# Designing a minibinder against a ParB-like nuclease domain protein

The target is a ParB-like nuclease domain protein from Planctomycetia.

Target sequence: MTQRIDRTTQRVGDRYHVWHTPRLWEQTKDYPVVEVEIASLKHLDVVCWFRDSHPATLRNVAAHFVRMQEADERIPILLDPNGQIFDGAHRVAEAMAAGKTTIRAVQLRRVPPPDEVVDSID

Starting binder: SKKEEEKQARIFYIGLMAAANYAIEQKKKGNTANAQAALEVIEFLIKSNPSLLFLGIKLMGKEFSPKSPEEAVKEFLDWVKKELAKQ

Predicted starting complex, target first:
Amino acid sequence: MTQRIDRTTQRVGDRYHVWHTPRLWEQTKDYPVVEVEIASLKHLDVVCWFRDSHPATLRNVAAHFVRMQEADERIPILLDPNGQIFDGAHRVAEAMAAGKTTIRAVQLRRVPPPDEVVDSID
Amino acid sequence: SKKEEEKQARIFYIGLMAAANYAIEQKKKGNTANAQAALEVIEFLIKSNPSLLFLGIKLMGKEFSPKSPEEAVKEFLDWVKKELAKQ
């Protein structure tokens, strides 16, 4: 399965909520960009990227190496209202790989309704 | 360059940890075949790149203390297997 750059996804129950990231950036265009400590972002300490529909095969692991290498950390990430990664995990991983301790972020004040709700994201 | 090599080692370590965490969660869910398959991917990667793993551990893997690339491979693989056995 190929992850799309213009989407972010969360599992909610047995289904997936999907947001189109251009819409999220338009809705937050006037929000402040802040520096956040990477150590505060707990998603990097738990299962990330890999799931039942996207297992840690050699192909998928290698694809994530490439995404981390190609990520543009100058583009702010999106945080949910609790300050955790909503979009941009590869940008955070690239910043960590570059030895950085902070990353630029825009924080959502609420989670908007999803653009799509689907049974699978493959 | 040293900076680029260190970046590659960190990327490698981050991706390996993501794969290990996936294996552990799959085992916890009872998906033993998926966990075993991911373990085999991890083993292949680290045995193919022992020096890169060694450097990644030195930069990021503070709970490991290998003294050589060969020890790094053994310590990392033993750790994943031990975590899987706990599930």
């Amino acid at each position: 399965m190929t992850q799309r750059i213009d989407r972010t996804t969360q599992r909610v129950g047995d289904r997936y909520h999907v947001w189109h990231t251009p819409r999220l950036w338009e809705q937050t265009k006037d929000y402040p960009v802040v520096e956040v400590e990477i150590a505060s972002l707990k998603h990097l300490d738990v299962v990330c990227w890999f799931r039942d529909s996207h297992p840690a095969t050699l192909r998928n692991v290698a694809a994530h190496f490439v995404r981390m290498q190609e990520a543009d950390e100058r583009i702010p990430i999106l945080l949910d209202p609790n300050g955790q990664i909503f979009d941009g995990a590869h940008r955070v991983a690239e910043a960590m790989a570059a030895g950085k301790t902070t990353i630029r972020a825009v924080q959502l004040r609420r989670v908007p309704p999803p653009d799509e709700v689907v049974d699978s994201i493959d | 360059s040293k900076k680029e090599e260190e970046k590659q080692a960190r990327i490698f370590y981050i991706g390996l940890m993501a794969a290990a965490n996936y294996a552990i969660e799959q085992k916890k869910k009872g998906n033993t075949a998926n966990a075993q398959a991911a373990l085999e991917v991890i083993e292949f990667l680290i045995k193919s790149n022992p020096s890169l793993l060694f450097l990644g551990i030195k930069l990021m893997g503070k709970e490991f203390s290998p003294k050589s690339p060969e020890e790094a491979v053994k310590e990392f693989l033993d750790w994943v297997k031990k975590e899987l056995a706990k599930q």

Every structure and binding effect described here is a computed prediction, and none has been measured.

## Design 1: Y22L

The Y22L variant's affinity probably sinks far below that of the template, the best design so far (here, the starting binder). Y22, on binder helix 1, rests against target loop residues F50, R51, P55 and A56. With leucine, the complex cannot be modelled reliably, which suggests that this loop needs the broad aromatic ring.

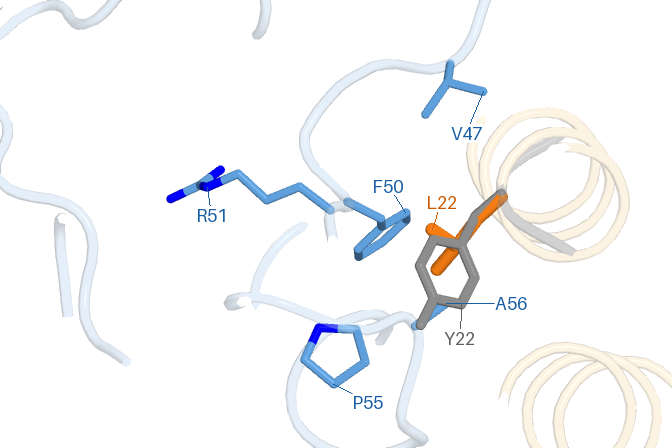
Y22L laid onto the template's pose near target F50, R51, P55 and A56, with the old side chain gray, the new one orange and target residues blue. Dashes in these pictures mark polar contacts in a single prediction; the text counts only contacts that most of the models share.

## Design 2: K7Y

Bearing K7Y, the binder is predicted to hold the target more strongly. K7, early in helix 1, contacts target A97 and forms a salt bridge with E94. Tyrosine hydrogen-bonds to E94 instead and extends the contact to target Q69 and A98. The wider coverage may outweigh both the lost salt bridge and a new approach of binder K29 to the like-charged target R11. This design becomes the template.

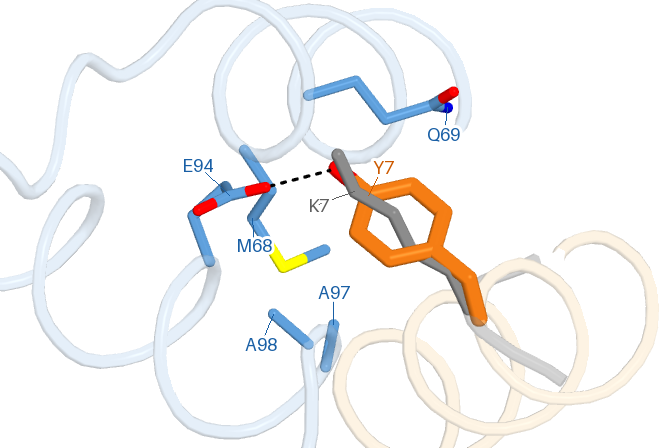
K7Y beside target Q69, E94, A97 and A98.

## Design 3: Y7K/R10G/N21L

Y7K/R10G/N21L likely favors complex formation. In helix 1, the restored K7 regains its salt bridge with target E94 and still reaches A98. G10 gives up arginine's hydrogen bond to the target A97 backbone, while L21 brushes target D45, V46 and V47, where asparagine only grazed D45.

Elsewhere, binder L45 gains contact with target F65, but binder Q8 and I11 lose target Q69 and A97, respectively. No single mutation can take the credit, and all three enter the template.

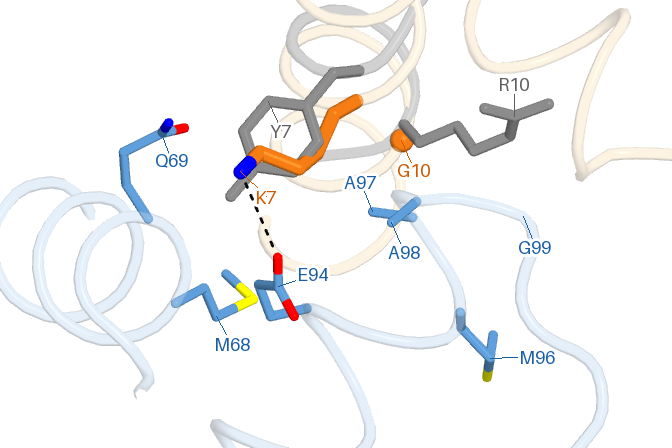
Y7K and R10G near target E94, A97 and A98.

## Design 4: E25I/A38K/V41T

As a variant of the template, E25I/A38K/V41T is expected to be a much weaker binder, and it yields no trustworthy model of the complex. In the template, E25 leans on target V47, while A38 and V41 of helix 2 sit by target A56 and T57/L58, respectively. A long lysine or a polar threonine may fit that surface poorly, but the three effects cannot be separated.

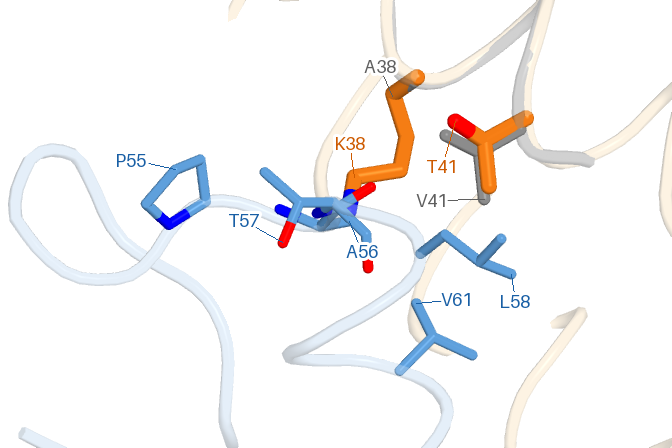
V41T and A38K laid onto the template's pose near target A56, T57 and L58.

## Design 5: I14A

Against the target, the I14A variant is predicted to perform far worse than the template. I14, in helix 1, nestles among target W49, M68 and A93. Alanine reaches only M68, and binder K7 also loses target A97 and A98. The small methyl group probably leaves a hydrophobic hollow unfilled.

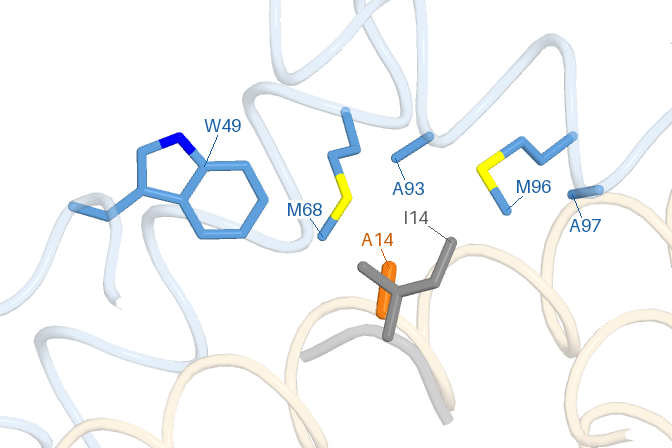
I14A among target W49, M68 and A93.

## Design 6: E6L/I14M/E25A

Predicted affinity after E6L/I14M/E25A is sharply reduced. Binder position 6 only skims target A97 with either side chain, and A25 retains little contact with target V47. M14 keeps target M68 and A93 but trades W49 for M96. Losing W49 echoes I14A and is a plausible cause, although methionine is never tested alone.

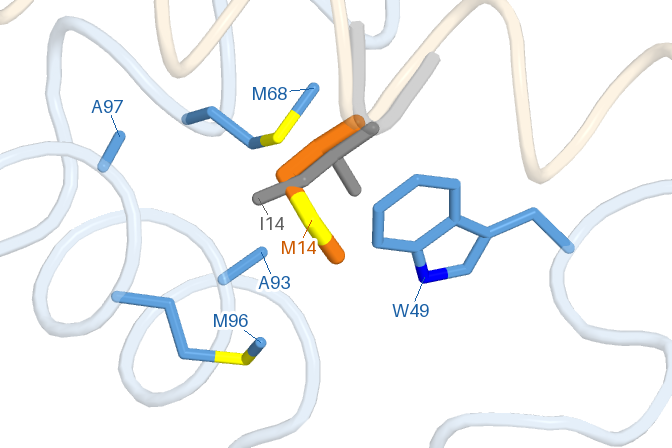
I14M near target W49, M68, A93 and M96.

## Design 7: G15L

The G15L variant's affinity probably falls well below the template's. G15, in helix 1, lies just within reach of target F65 and M68. Leucine engages both, plus W49 and H64, yet binder K7 loses target A97 and binder L45 loses F65. Added contact can be a sign of crowding: glycine may be what lets the helix sit close.

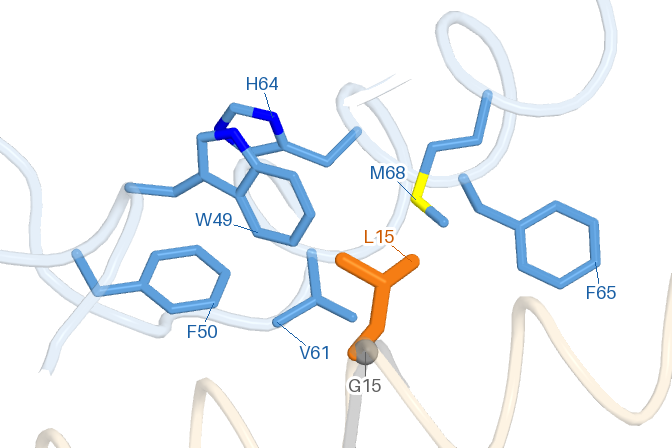
G15L facing target W49, H64, F65 and M68.

## Design 8: A19M

With A19M, the binder is predicted to grip the target less strongly. A19, in helix 1, lightly touches target F50, A56 and V61, and methionine presses against the same residues. Their hydrophobic character should suit it, so the likelier problem is too little room.

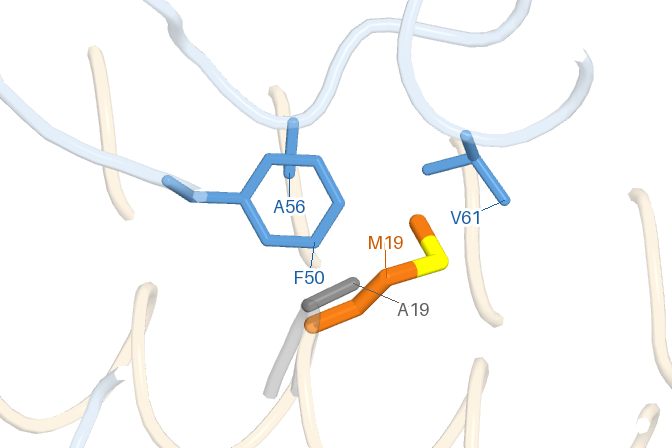
A19M beside target F50, A56 and V61.

## Design 9: E25D

E25D likely leaves complex formation unaffected, and the template is retained. The shorter acid still meets target V47, although binder K29 loses its salt bridge with target D52. Neither that bridge nor the exact length of residue 25 appears critical.

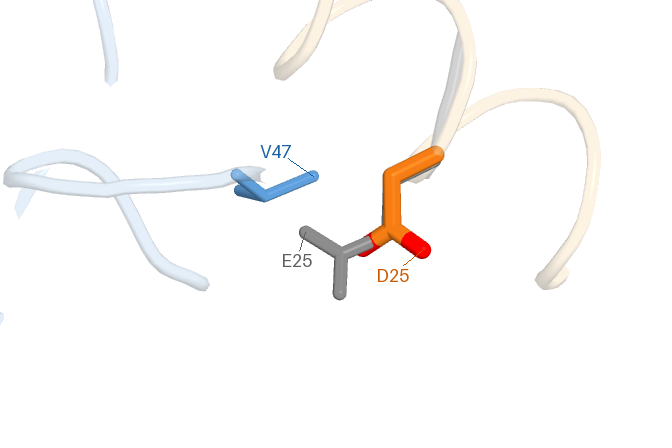
E25D next to target V47.

## Design 10: F12L/Y22N/E25R

F12L/Y22N/E25R is modelled as a far weaker binder than the template. L12 preserves the contact with target F65, but R25 finds no lasting partner, and N22 keeps target F50 while losing R51, P55 and A56. Given the Y22L result, the missing ring is the leading suspect, though the other mutations may contribute.

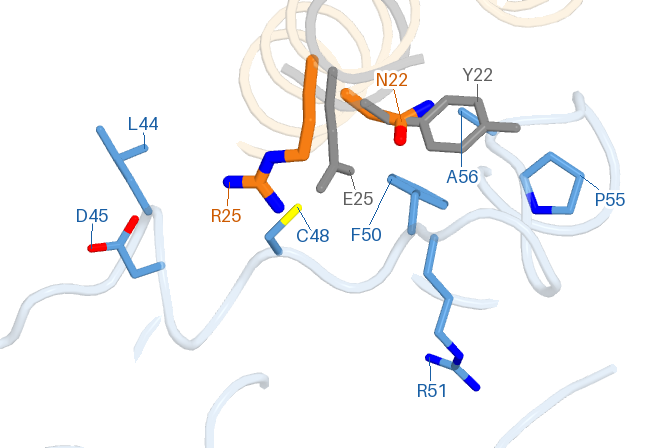
Y22N and E25R near target F50, R51, P55 and A56.

## Design 11: L45E

The L45E variant is expected to perform worse against the target than the template does. L45, on helix 2, contacts target L58 and F65, whereas glutamate keeps only L58. Placing a charge against these nonpolar side chains probably costs hydration energy with no partner to repay it.

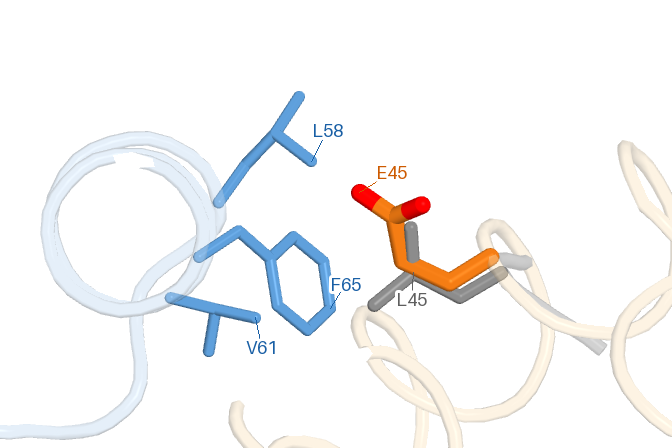
L45E near target L58, V61 and F65.

## Design 12: L45K

Computed affinity after L45K drops steeply. Lysine also keeps target L58 and loses F65, and a regained hydrogen bond from binder Q8 to target Q69 does not compensate. Both charges fare poorly, which points to a need for a nonpolar residue. The contacts do not explain why lysine costs more.

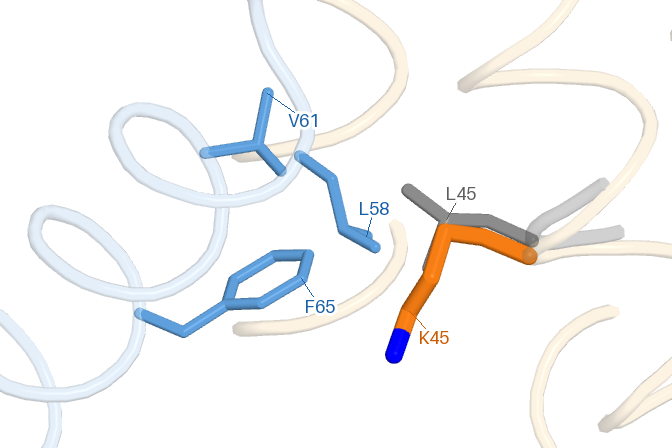
L45K near target L58, V61 and F65.

## Design 13: I11L

The I11L variant's affinity probably ends up far below the template's. I11, in helix 1, sits against target F65, M68 and Q69. Leucine leaves F65 and picks up A93 and A97, while binder I14 loses target M68. The two side chains are isomers, so the position of the branch seems to matter here.

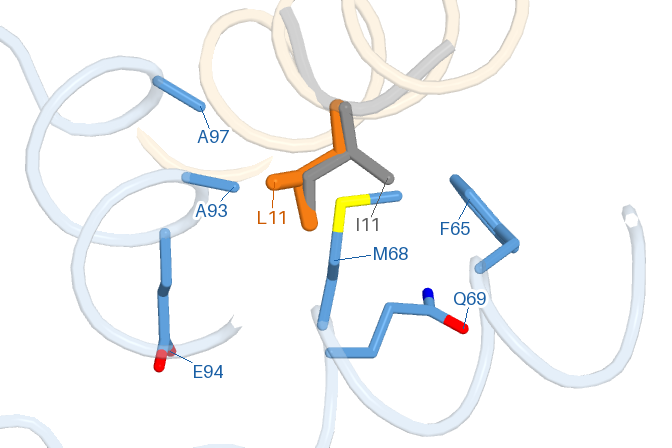
I11L among target F65, M68, Q69, A93 and A97.

## Design 14: Y22L

Bearing Y22L, the current template is predicted to bind much less strongly. As in the starting binder, replacing the tyrosine that covers target F50, R51, P55 and A56 leaves the binding arrangement uncertain. The mutations acquired since then do not appear to make the ring dispensable.

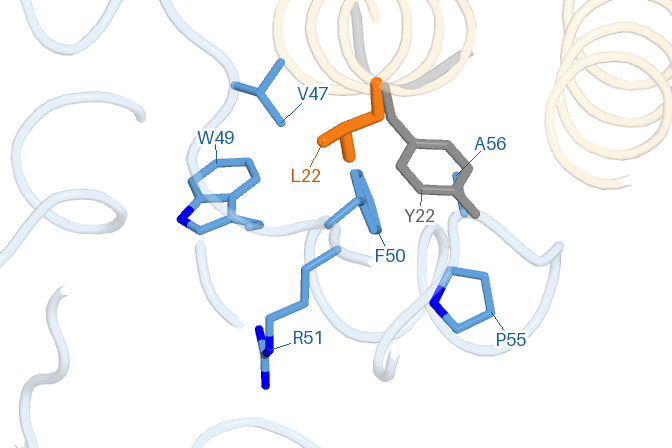
Y22L laid onto the template's pose near target F50, R51, P55 and A56.

## Design 15: A18Q

A18Q likely promotes complex formation. A18, in helix 1, touches target W49 and F50. Glutamine keeps those contacts, adds V47, and hydrogen-bonds to the backbone of target L44, V46, C48 and W49. Binder L21 also settles against target V46 and V47.

Loops often leave backbone groups unpaired, and an amide can both donate and accept hydrogen bonds, which may explain why a larger residue suits this site. A18Q joins the template.

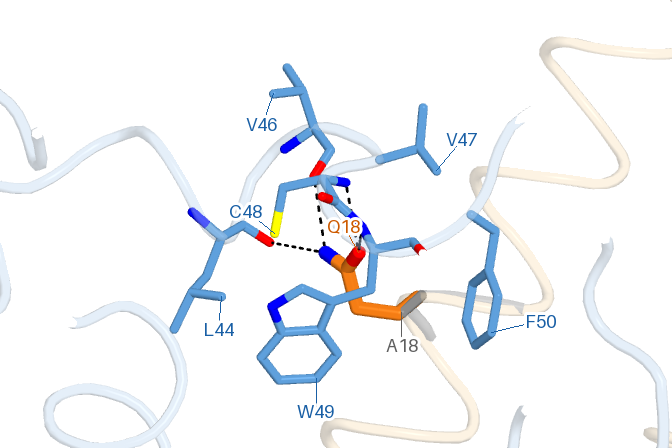
A18Q beside target L44, V46, V47, C48, W49 and F50.

## Design 16: Q8L

Q8L is predicted to bind about as well as the template and is not carried forward. Q8, in helix 1, only grazes target Q69, while leucine lies more fully against it. A nonpolar contact with this polar residue apparently adds little.

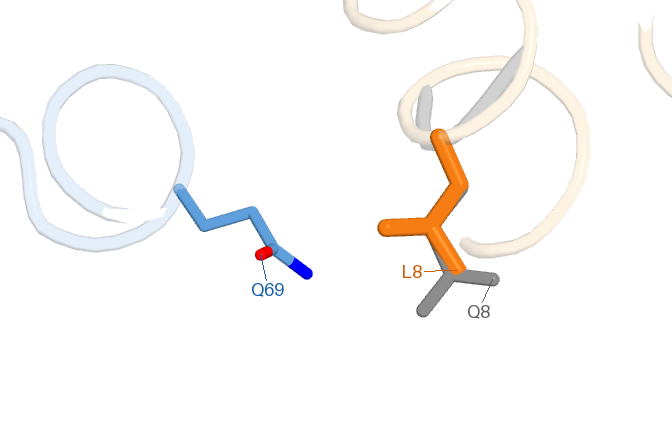
Q8L next to target Q69.

## Design 17: Q26E

Against the target, the Q26E variant is expected to perform on par with the template, which stays in place. Q26, in helix 1, hydrogen-bonds to target D52. Glutamate puts a like charge there instead, and binder E25 loses target V47. The contacts look less favorable and do not explain the tolerance, though water may screen the repulsion.

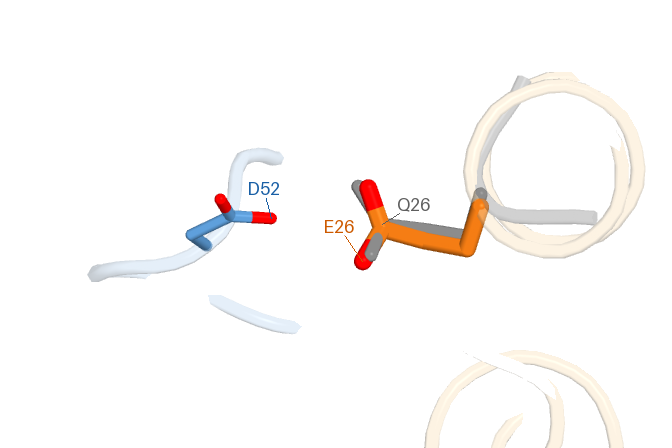
Q26E next to target D52.

## The final design

The best design overall is design 15, which differs from the start by R10G/A18Q/N21L. It is predicted to bind far better than the starting binder, and its interface is modelled with confidence.

Final binder: SKKEEEKQAGIFYIGLMQAALYAIEQKKKGNTANAQAALEVIEFLIKSNPSLLFLGIKLMGKEFSPKSPEEAVKEFLDWVKKELAKQ

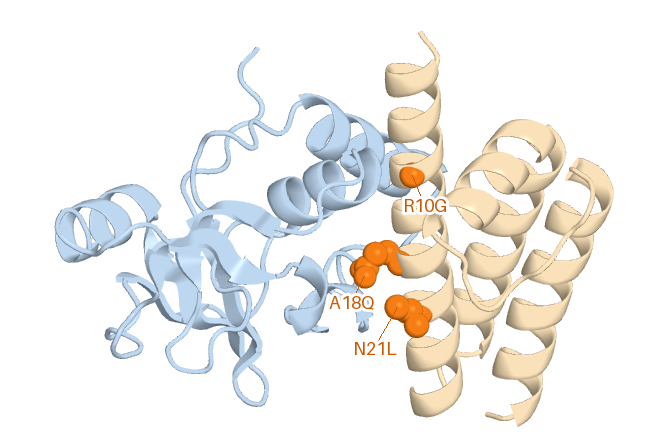
The final complex, with the target pale blue, the binder pale orange and the side chains that differ from the start as orange spheres.

## What this target wants from a binder

The predictions favor an interface carried mainly by helix 1. They favor isoleucine at binder positions 11 and 14, fitted against target F65, M68 and W49, and the tyrosine ring at 22, spread across target F50, R51, P55 and A56. Glutamine at 18 is favored, apparently for pairing with the target backbone between L44 and W49. On helix 2, a nonpolar residue at 45 suits the surface around target L58.

Binder position 7 accepts lysine or tyrosine beside target E94, while G10 and L21 are supported only in combination. Positions 8, 25 and 26 tolerate the single mutations tried.

The predictions argue against bulk at binder positions 15 and 19, either charge at 45, shrinking or reshaping the isoleucines, and removing the ring at 22. Extra contact alone is a poor guide: the models favor it where the side chain appears to have both room and a chemically suitable partner.